Client: My target is a helix-turn-helix conjugative transposon-like domain-containing protein: MKRRKYKYRELLPLAVSDAAQAGDTDAVEQVLRYYEGYINKLCTRTVYDESGCPHACLDEYMKSRLENKLIRAILGVN

My starting design is this 76-residue minibinder: DIDEEEVEKIFSKPIIRLFKLDKLISFVPGNPKTYKRLVKIIHEMEALPDEPLSIEELAEKNEELWEEFISILKSQ

Structure prediction before any mutation:
Amino acid sequence: MKRRKYKYRELLPLAVSDAAQAGDTDAVEQVLRYYEGYINKLCTRTVYDESGCPHACLDEYMKSRLENKLIRAILGVN
Amino acid sequence: DIDEEEVEKIFSKPIIRLFKLDKLISFVPGNPKTYKRLVKIIHEMEALPDEPLSIEELAEKNEELWEEFISILKSQ
């Protein structure tokens, strides 16, 4: 099946996805950076200080876990 | 409290699905109108509000959009 030429830079380029799945570590990093904003939003929670003021706090531990899950899915190792 | 491992599963599912759909969109046969519909669904899956979604809201939104995407593919 031929690839569509209409896929642009607004979506993750197929060439990057293919390289990442083939184990190219630079491409894997590129995929991680592409989804980083999305992952950060999932991992951000509101934390209240002693004065009751809300603060956005990124859960770095969960972020690392989700990134590892994505890497495993890219490489097909579950 | 939902344990950390269950939260990880719930959050990882939409991320992995986005990766799969971003790849799949390149292989969809059909007209440009169908392509635009599918890209819009992908963008809606990526669209998170500035406020955190509840775990249930995230899962429900992801399932609805996933099913819509698959339904369009099946109709091709």

Where do they meet?

Consultant: The binder's first helix lays F11, I15 and F19 against a largely hydrophobic, helical surface that includes target Y35, Y38, L42, L66 and L70. On either side, binder E8 and K23 form salt bridges with target R65 and D18. All structures and binding effects here are computed predictions, not measurements.

Client: How does the F19Y variant fare against the starting design?

Consultant: It is predicted to fare worse. On helix 1, tyrosine keeps most of phenylalanine's contacts but loses target S17, Q21 and a backbone hydrogen bond to target Y35. The added hydroxyl probably suits this mostly nonpolar pocket poorly. The parent sequence, meaning the best design so far, keeps F19.

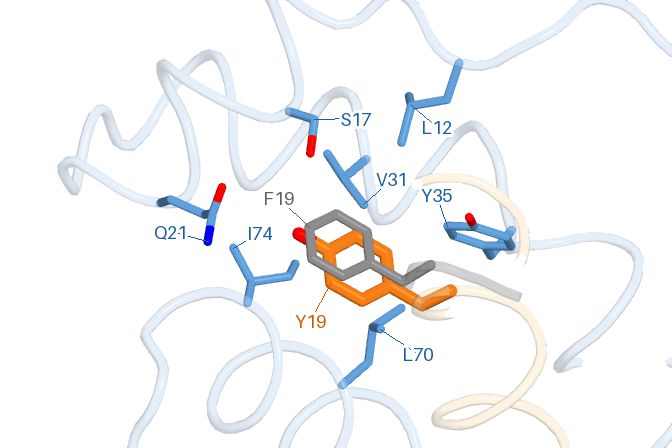
F19Y, with the old side chain gray, the new one orange, and target residues including V31, Y35 and L70 blue. In every panel, a dashed line is a polar contact in that particular model; the text follows the consensus of the predictions, so the two can differ.

Client: Does the K23V variant hold the target more tightly?

Consultant: Seemingly not; its modelled grip stays similar. Valine gives up lysine's salt bridge to target D18 and hydrogen bond to target Q21, while binder P49 gains contacts elsewhere, which may compensate. K23 stays.

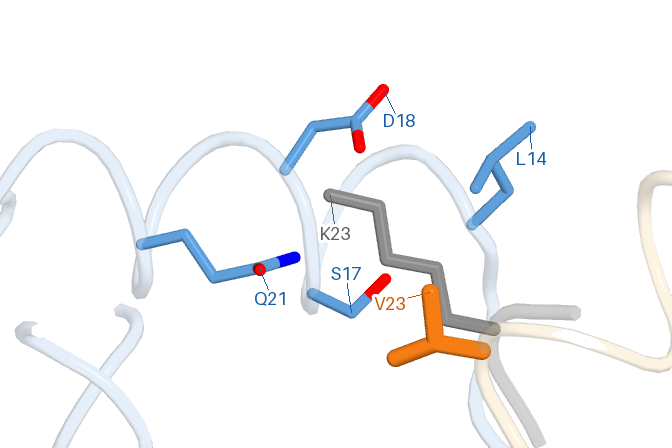
K23V beside target S17, D18 and Q21.

Client: In what direction, if any, would E5A, F19Y and I25L together move binding?

Consultant: Downward, by prediction, so these helix 1 changes are dropped. L25 settles against target L11, but A5 loses a faint contact with target R65, and Y19 loses target L12, S17 and Q21. F19Y is a plausible cause, since it also hurts alone.

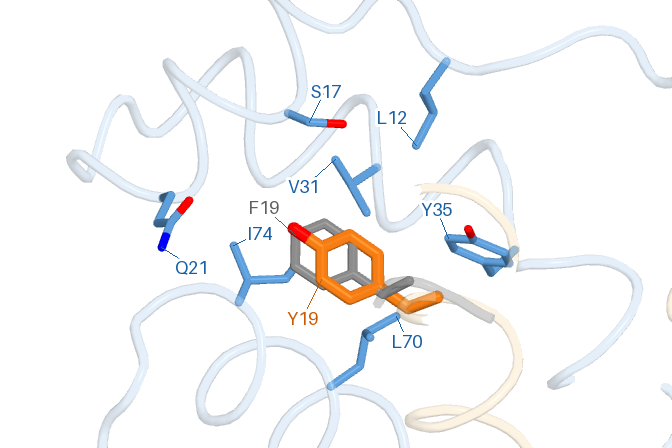
F19Y from this combination, among target L12, Q21, Y35 and I74.

Client: What would you expect from E4Y?

Consultant: Expect stronger binding, probably. Near the start of helix 1, glutamate only grazes target Y61 and M62. Tyrosine rests against both, reaches target R65 and hydrogen-bonds to target D59. Its ring seems to cover unused surface while its hydroxyl finds a polar partner. Y4 joins the parent sequence.

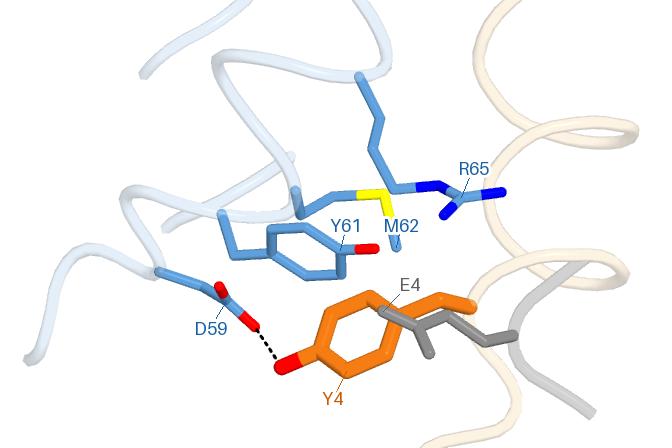
E4Y beside target D59, Y61, M62 and R65.

Client: How does a variant with Y4M, V28F and P29I compare?

Consultant: It is predicted to fare far worse, and is set aside. Methionine lacks the ring and hydroxyl that Y4 uses, while the other changes alter a binder loop with no stable target contact. No reliable binding arrangement emerges, and the three effects cannot be separated.

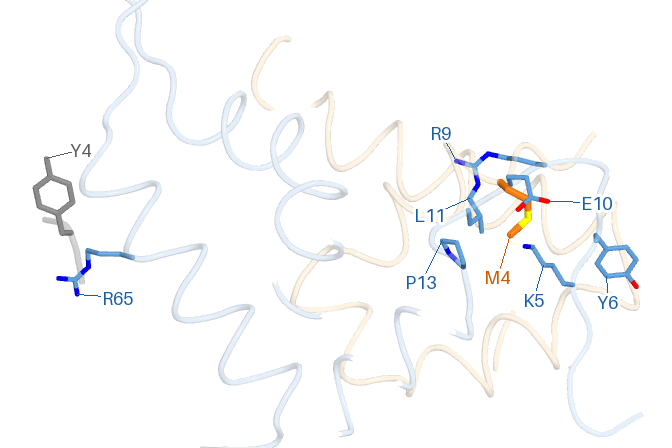
Y4M, overlaid on the parent's pose, with target residues including Y6, R9 and R65.

Client: Do K23R, Y35F and L48I together tighten the hold?

Consultant: Seemingly not; the predicted grip loosens greatly, so the parent sequence stands. There, K23 pairs with target D18, and L48 on helix 2 meets target Y38, K41 and L42. The binder's own Y35 has no steady target partner. The variant cannot be placed with confidence, leaving the cause open.

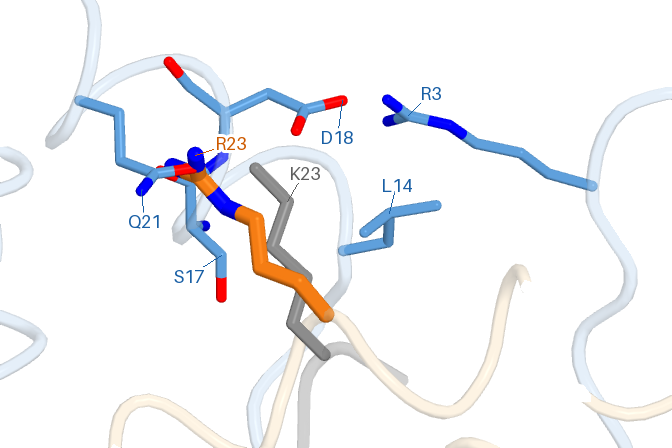
K23R, overlaid on the parent's pose, near target S17, D18 and Q21.

Client: Which way, if any, would I15F move binding?

Consultant: Sharply downward, in the prediction. Midway along helix 1, isoleucine nestles among target Y38, I39, L42, L66 and L70. Phenylalanine loses target L42, and neighbouring contacts rearrange, suggesting that the ring fits this hollow less well than a compact, branched side chain. I15 stays.

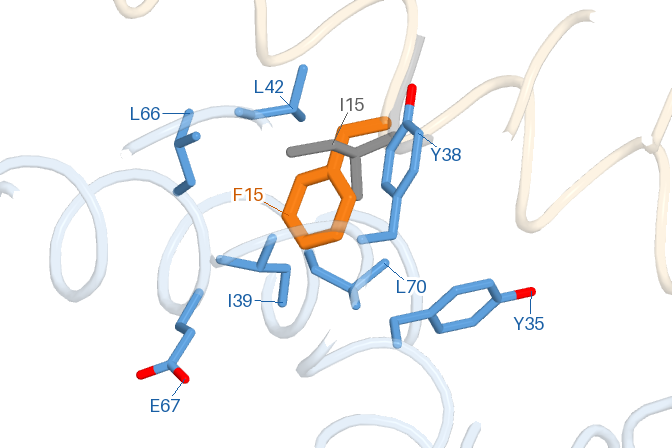
I15F among target Y38, I39, L42, L66 and L70.

Client: What should I expect from D22Y?

Consultant: Expect much weaker binding, likely. This helix 1 aspartate hydrogen-bonds to target Y35, whereas the variant finds no dependable placement. A bulky ring may not fit where a small carboxylate does, and D22 is kept.

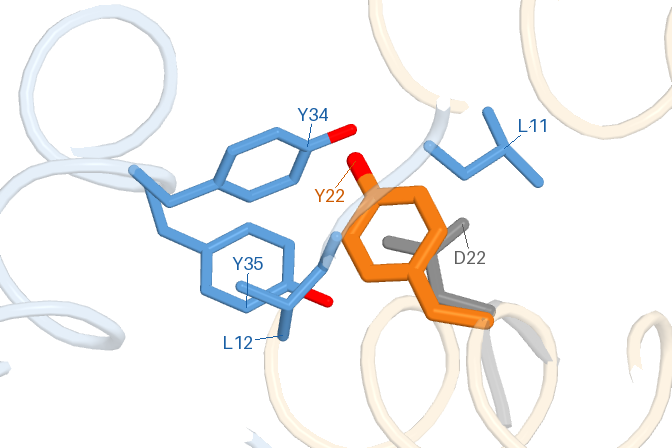
D22Y, overlaid on the parent's pose, near target L12, Y34 and Y35.

Client: How does E8Q fare?

Consultant: Far worse, by prediction. Glutamine still hydrogen-bonds to target R65 but cannot form the salt bridge. Its contacts with target L66 and K69 disappear, and the binder shifts. The negative charge probably anchors this end of helix 1, so E8 remains.

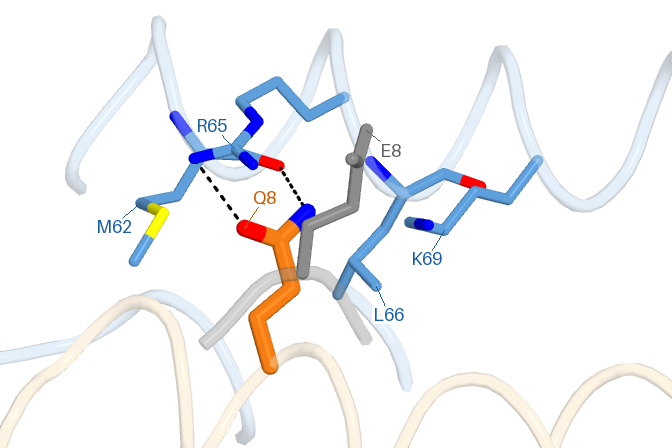
E8Q beside target R65, L66 and K69.

Client: Does K36L hold on more tightly?

Consultant: Seemingly not; its computed grip is far looser. On helix 2, leucine reaches target Y6, where lysine has no lasting contact, but binder Y4, E8 and K23 each lose some packing. Those differences don't clearly explain so large a drop. K36 stays.

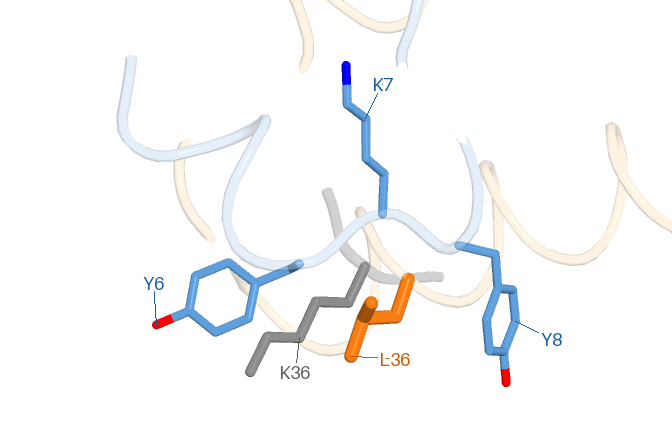
K36L near target Y6, K7 and Y8.

Client: Where would S12D, L18A and I25W together take binding?

Consultant: Steeply downward, as modelled, so none is kept. In the parent's helix 1, S12 touches target K69, L18 leans on target Y38, and I25 skims target L11. The variant adds charge, trims one nonpolar side chain and enlarges another. Its placement is uncertain, and no single change can be blamed.

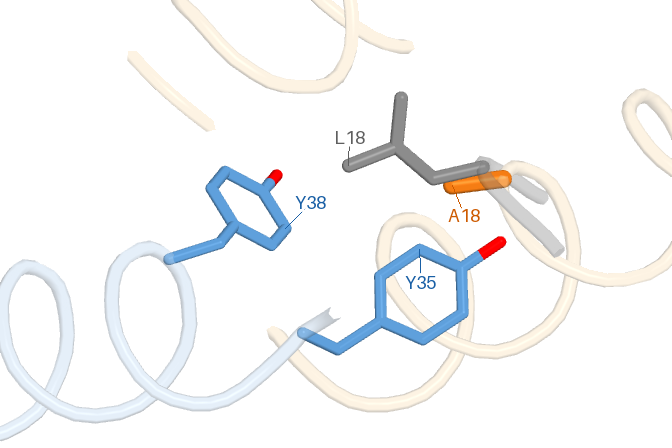
L18A beside target Y35 and Y38.

Client: What would you expect if E5F were applied?

Consultant: Expect much weaker binding, probably. E5 on helix 1 only brushes target R65, yet the variant has no convincing bound arrangement. The contacts don't explain this, and E5 stays.

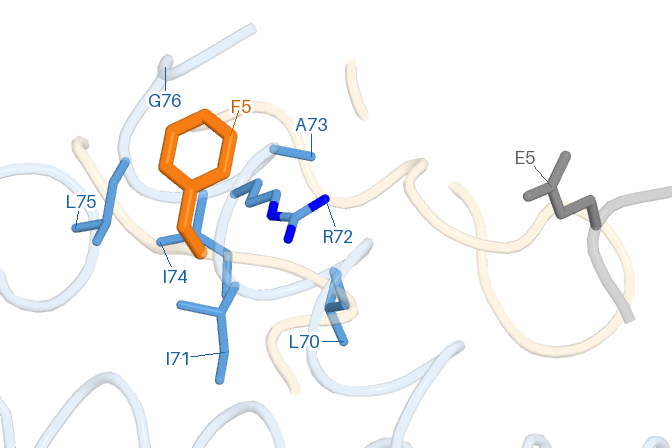
E5F, overlaid on the parent's pose, with target residues including R72, A73 and I74.

Client: How does S12W compare with the parent sequence?

Consultant: It is predicted to fare far worse. Tryptophan keeps serine's contact with target K69 and adds target A73, but binder P14 and L48 come away from target Y38. Its bulk may disturb how the helix sits. S12 is retained.

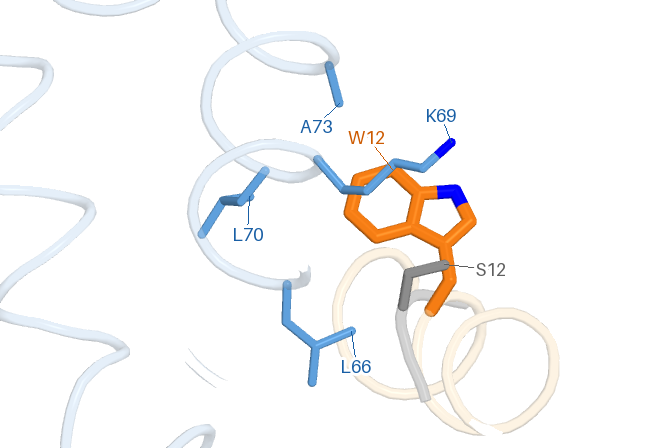
S12W beside target L66, K69, L70 and A73.

Client: Does the binder change Y35L give a tighter hold?

Consultant: Seemingly not; the predicted grip weakens greatly, with no trustworthy placement. This helix 2 tyrosine has no steady target contact, so its ring may instead support the binder's own fold. The change is dropped.

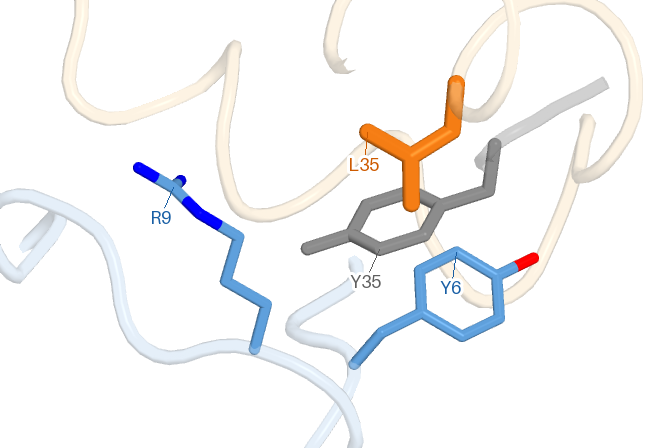
Binder Y35L, overlaid on the parent's pose, near target Y6 and R9.

Client: In what direction, if any, would S26N move binding?

Consultant: Upward, by prediction. Late in helix 1, both serine and asparagine lie against target L14. The longer amide might fit more closely, but the contacts reveal no clear reason. N26 enters the parent sequence.

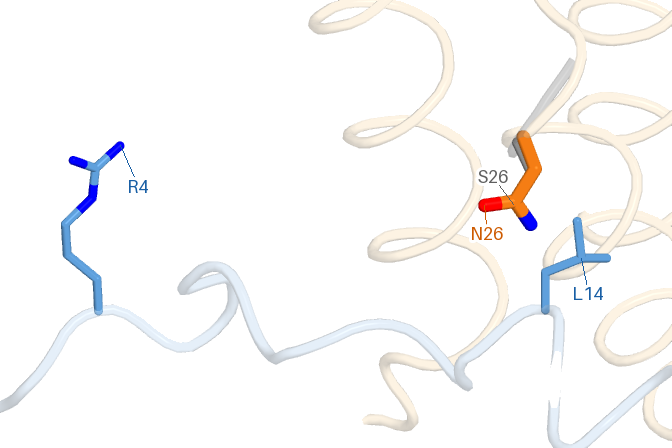
S26N with target R4 and L14.

Client: What do you expect of D22E?

Consultant: Expect roughly unchanged binding. Glutamate keeps the hydrogen bond to target Y35 and adds others to target Y34 and the backbone of target L12. Restraining a longer, more flexible side chain may offset those gains. D22 stays.

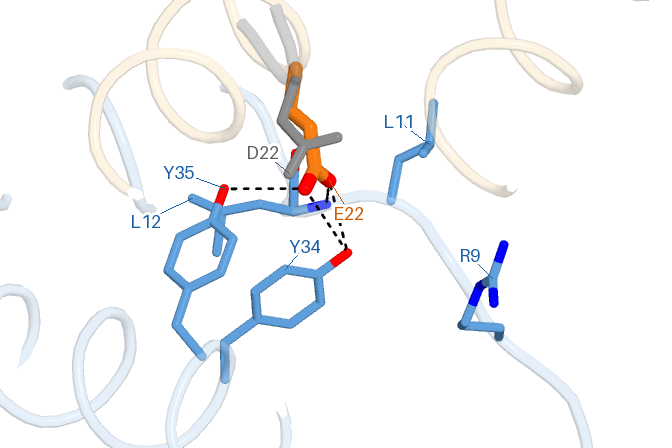
D22E among target L11, L12, Y34 and Y35.

Client: How does the L48E variant fare?

Consultant: Worse, in the prediction. Glutamate forms a salt bridge with target K41 but gives up leucine's packing against target Y38 and L42, while binder D50 loses its own bridge to that lysine. Apparently one charge pair replaces another at the cost of nonpolar contact. L48 remains.

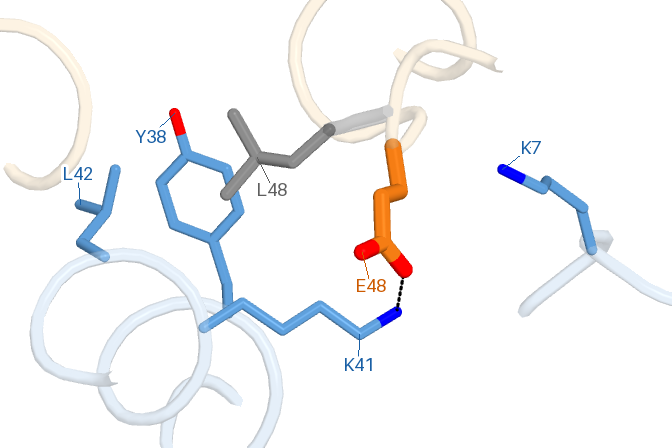
L48E beside target Y38, K41 and L42.

Client: Does a variant with P14M, Y35F and H43D hold on more tightly?

Consultant: Seemingly yes, as modelled, and all three enter the parent sequence. M14 touches target Y38 more lightly than proline does, though methionine generally suits a helix better. On helix 2, F35 loses faint target contacts, and D43 meets target K7 in place of target Y8 and R9. Binder Y4 and E46 gain hydrogen bonds involving backbone atoms. No single change can take the credit.

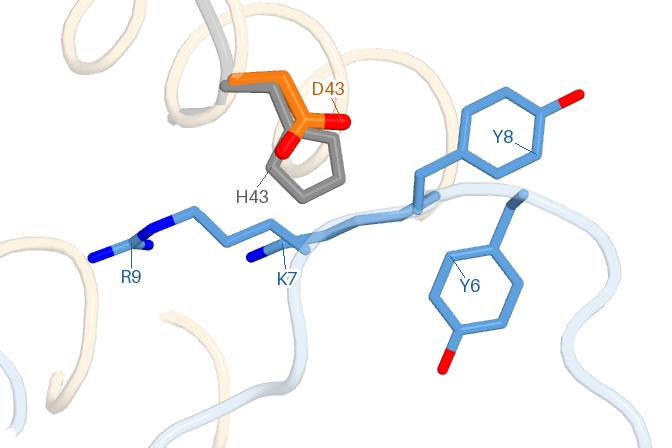
H43D near target K7, Y8 and R9.

Client: Which way, if any, would L18V move binding?

Consultant: Neither way; predicted binding stays put. Valine touches target Y35 and Y38 just as leucine does, so a smaller branched side chain seems sufficient. The parent sequence keeps L18.

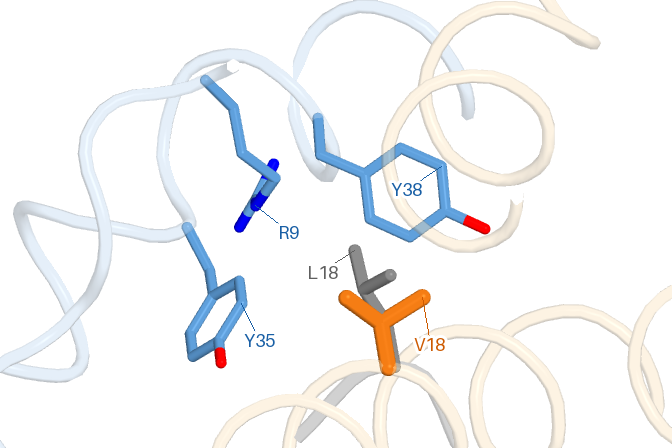
L18V with target R9, Y35 and Y38.

Client: Which design is best overall?

Consultant: The one carrying E4Y, P14M, S26N, Y35F and H43D. It has a confidently modelled interface and is predicted to bind far better than the start: DIDYEEVEKIFSKMIIRLFKLDKLINFVPGNPKTFKRLVKIIDEMEALPDEPLSIEELAEKNEELWEEFISILKSQ

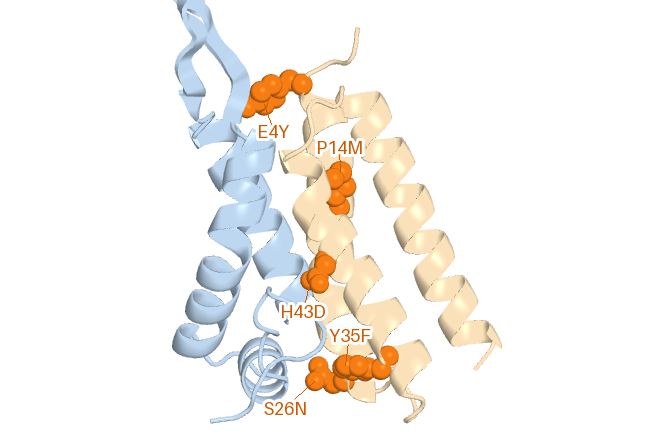
The final complex, with the target pale blue, the binder pale orange, and side chains that differ from the start as orange spheres.

Client: So what does this target want from a binder?

Consultant: The predictions favor a first helix with a nonpolar face built on F11, I15 and F19, plus leucine or valine at 18. Around that face, they favor tyrosine at 4 reaching target D59, a negative charge at 8 facing target R65, either acidic residue at 22 for target Y35, and asparagine at 26 beside target L14. K23 appears more replaceable. From helix 2, P49 covers target Y38 and L42, while E46 and D50 pair with target K41.

They argue against tyrosine at binder position 19, the aromatic replacements tried at 5, 12, 15 and 22, neutralizing E8, and glutamate at 48. Leucine at 35 or 36 is also disfavored, although both positions lie away from the main interface.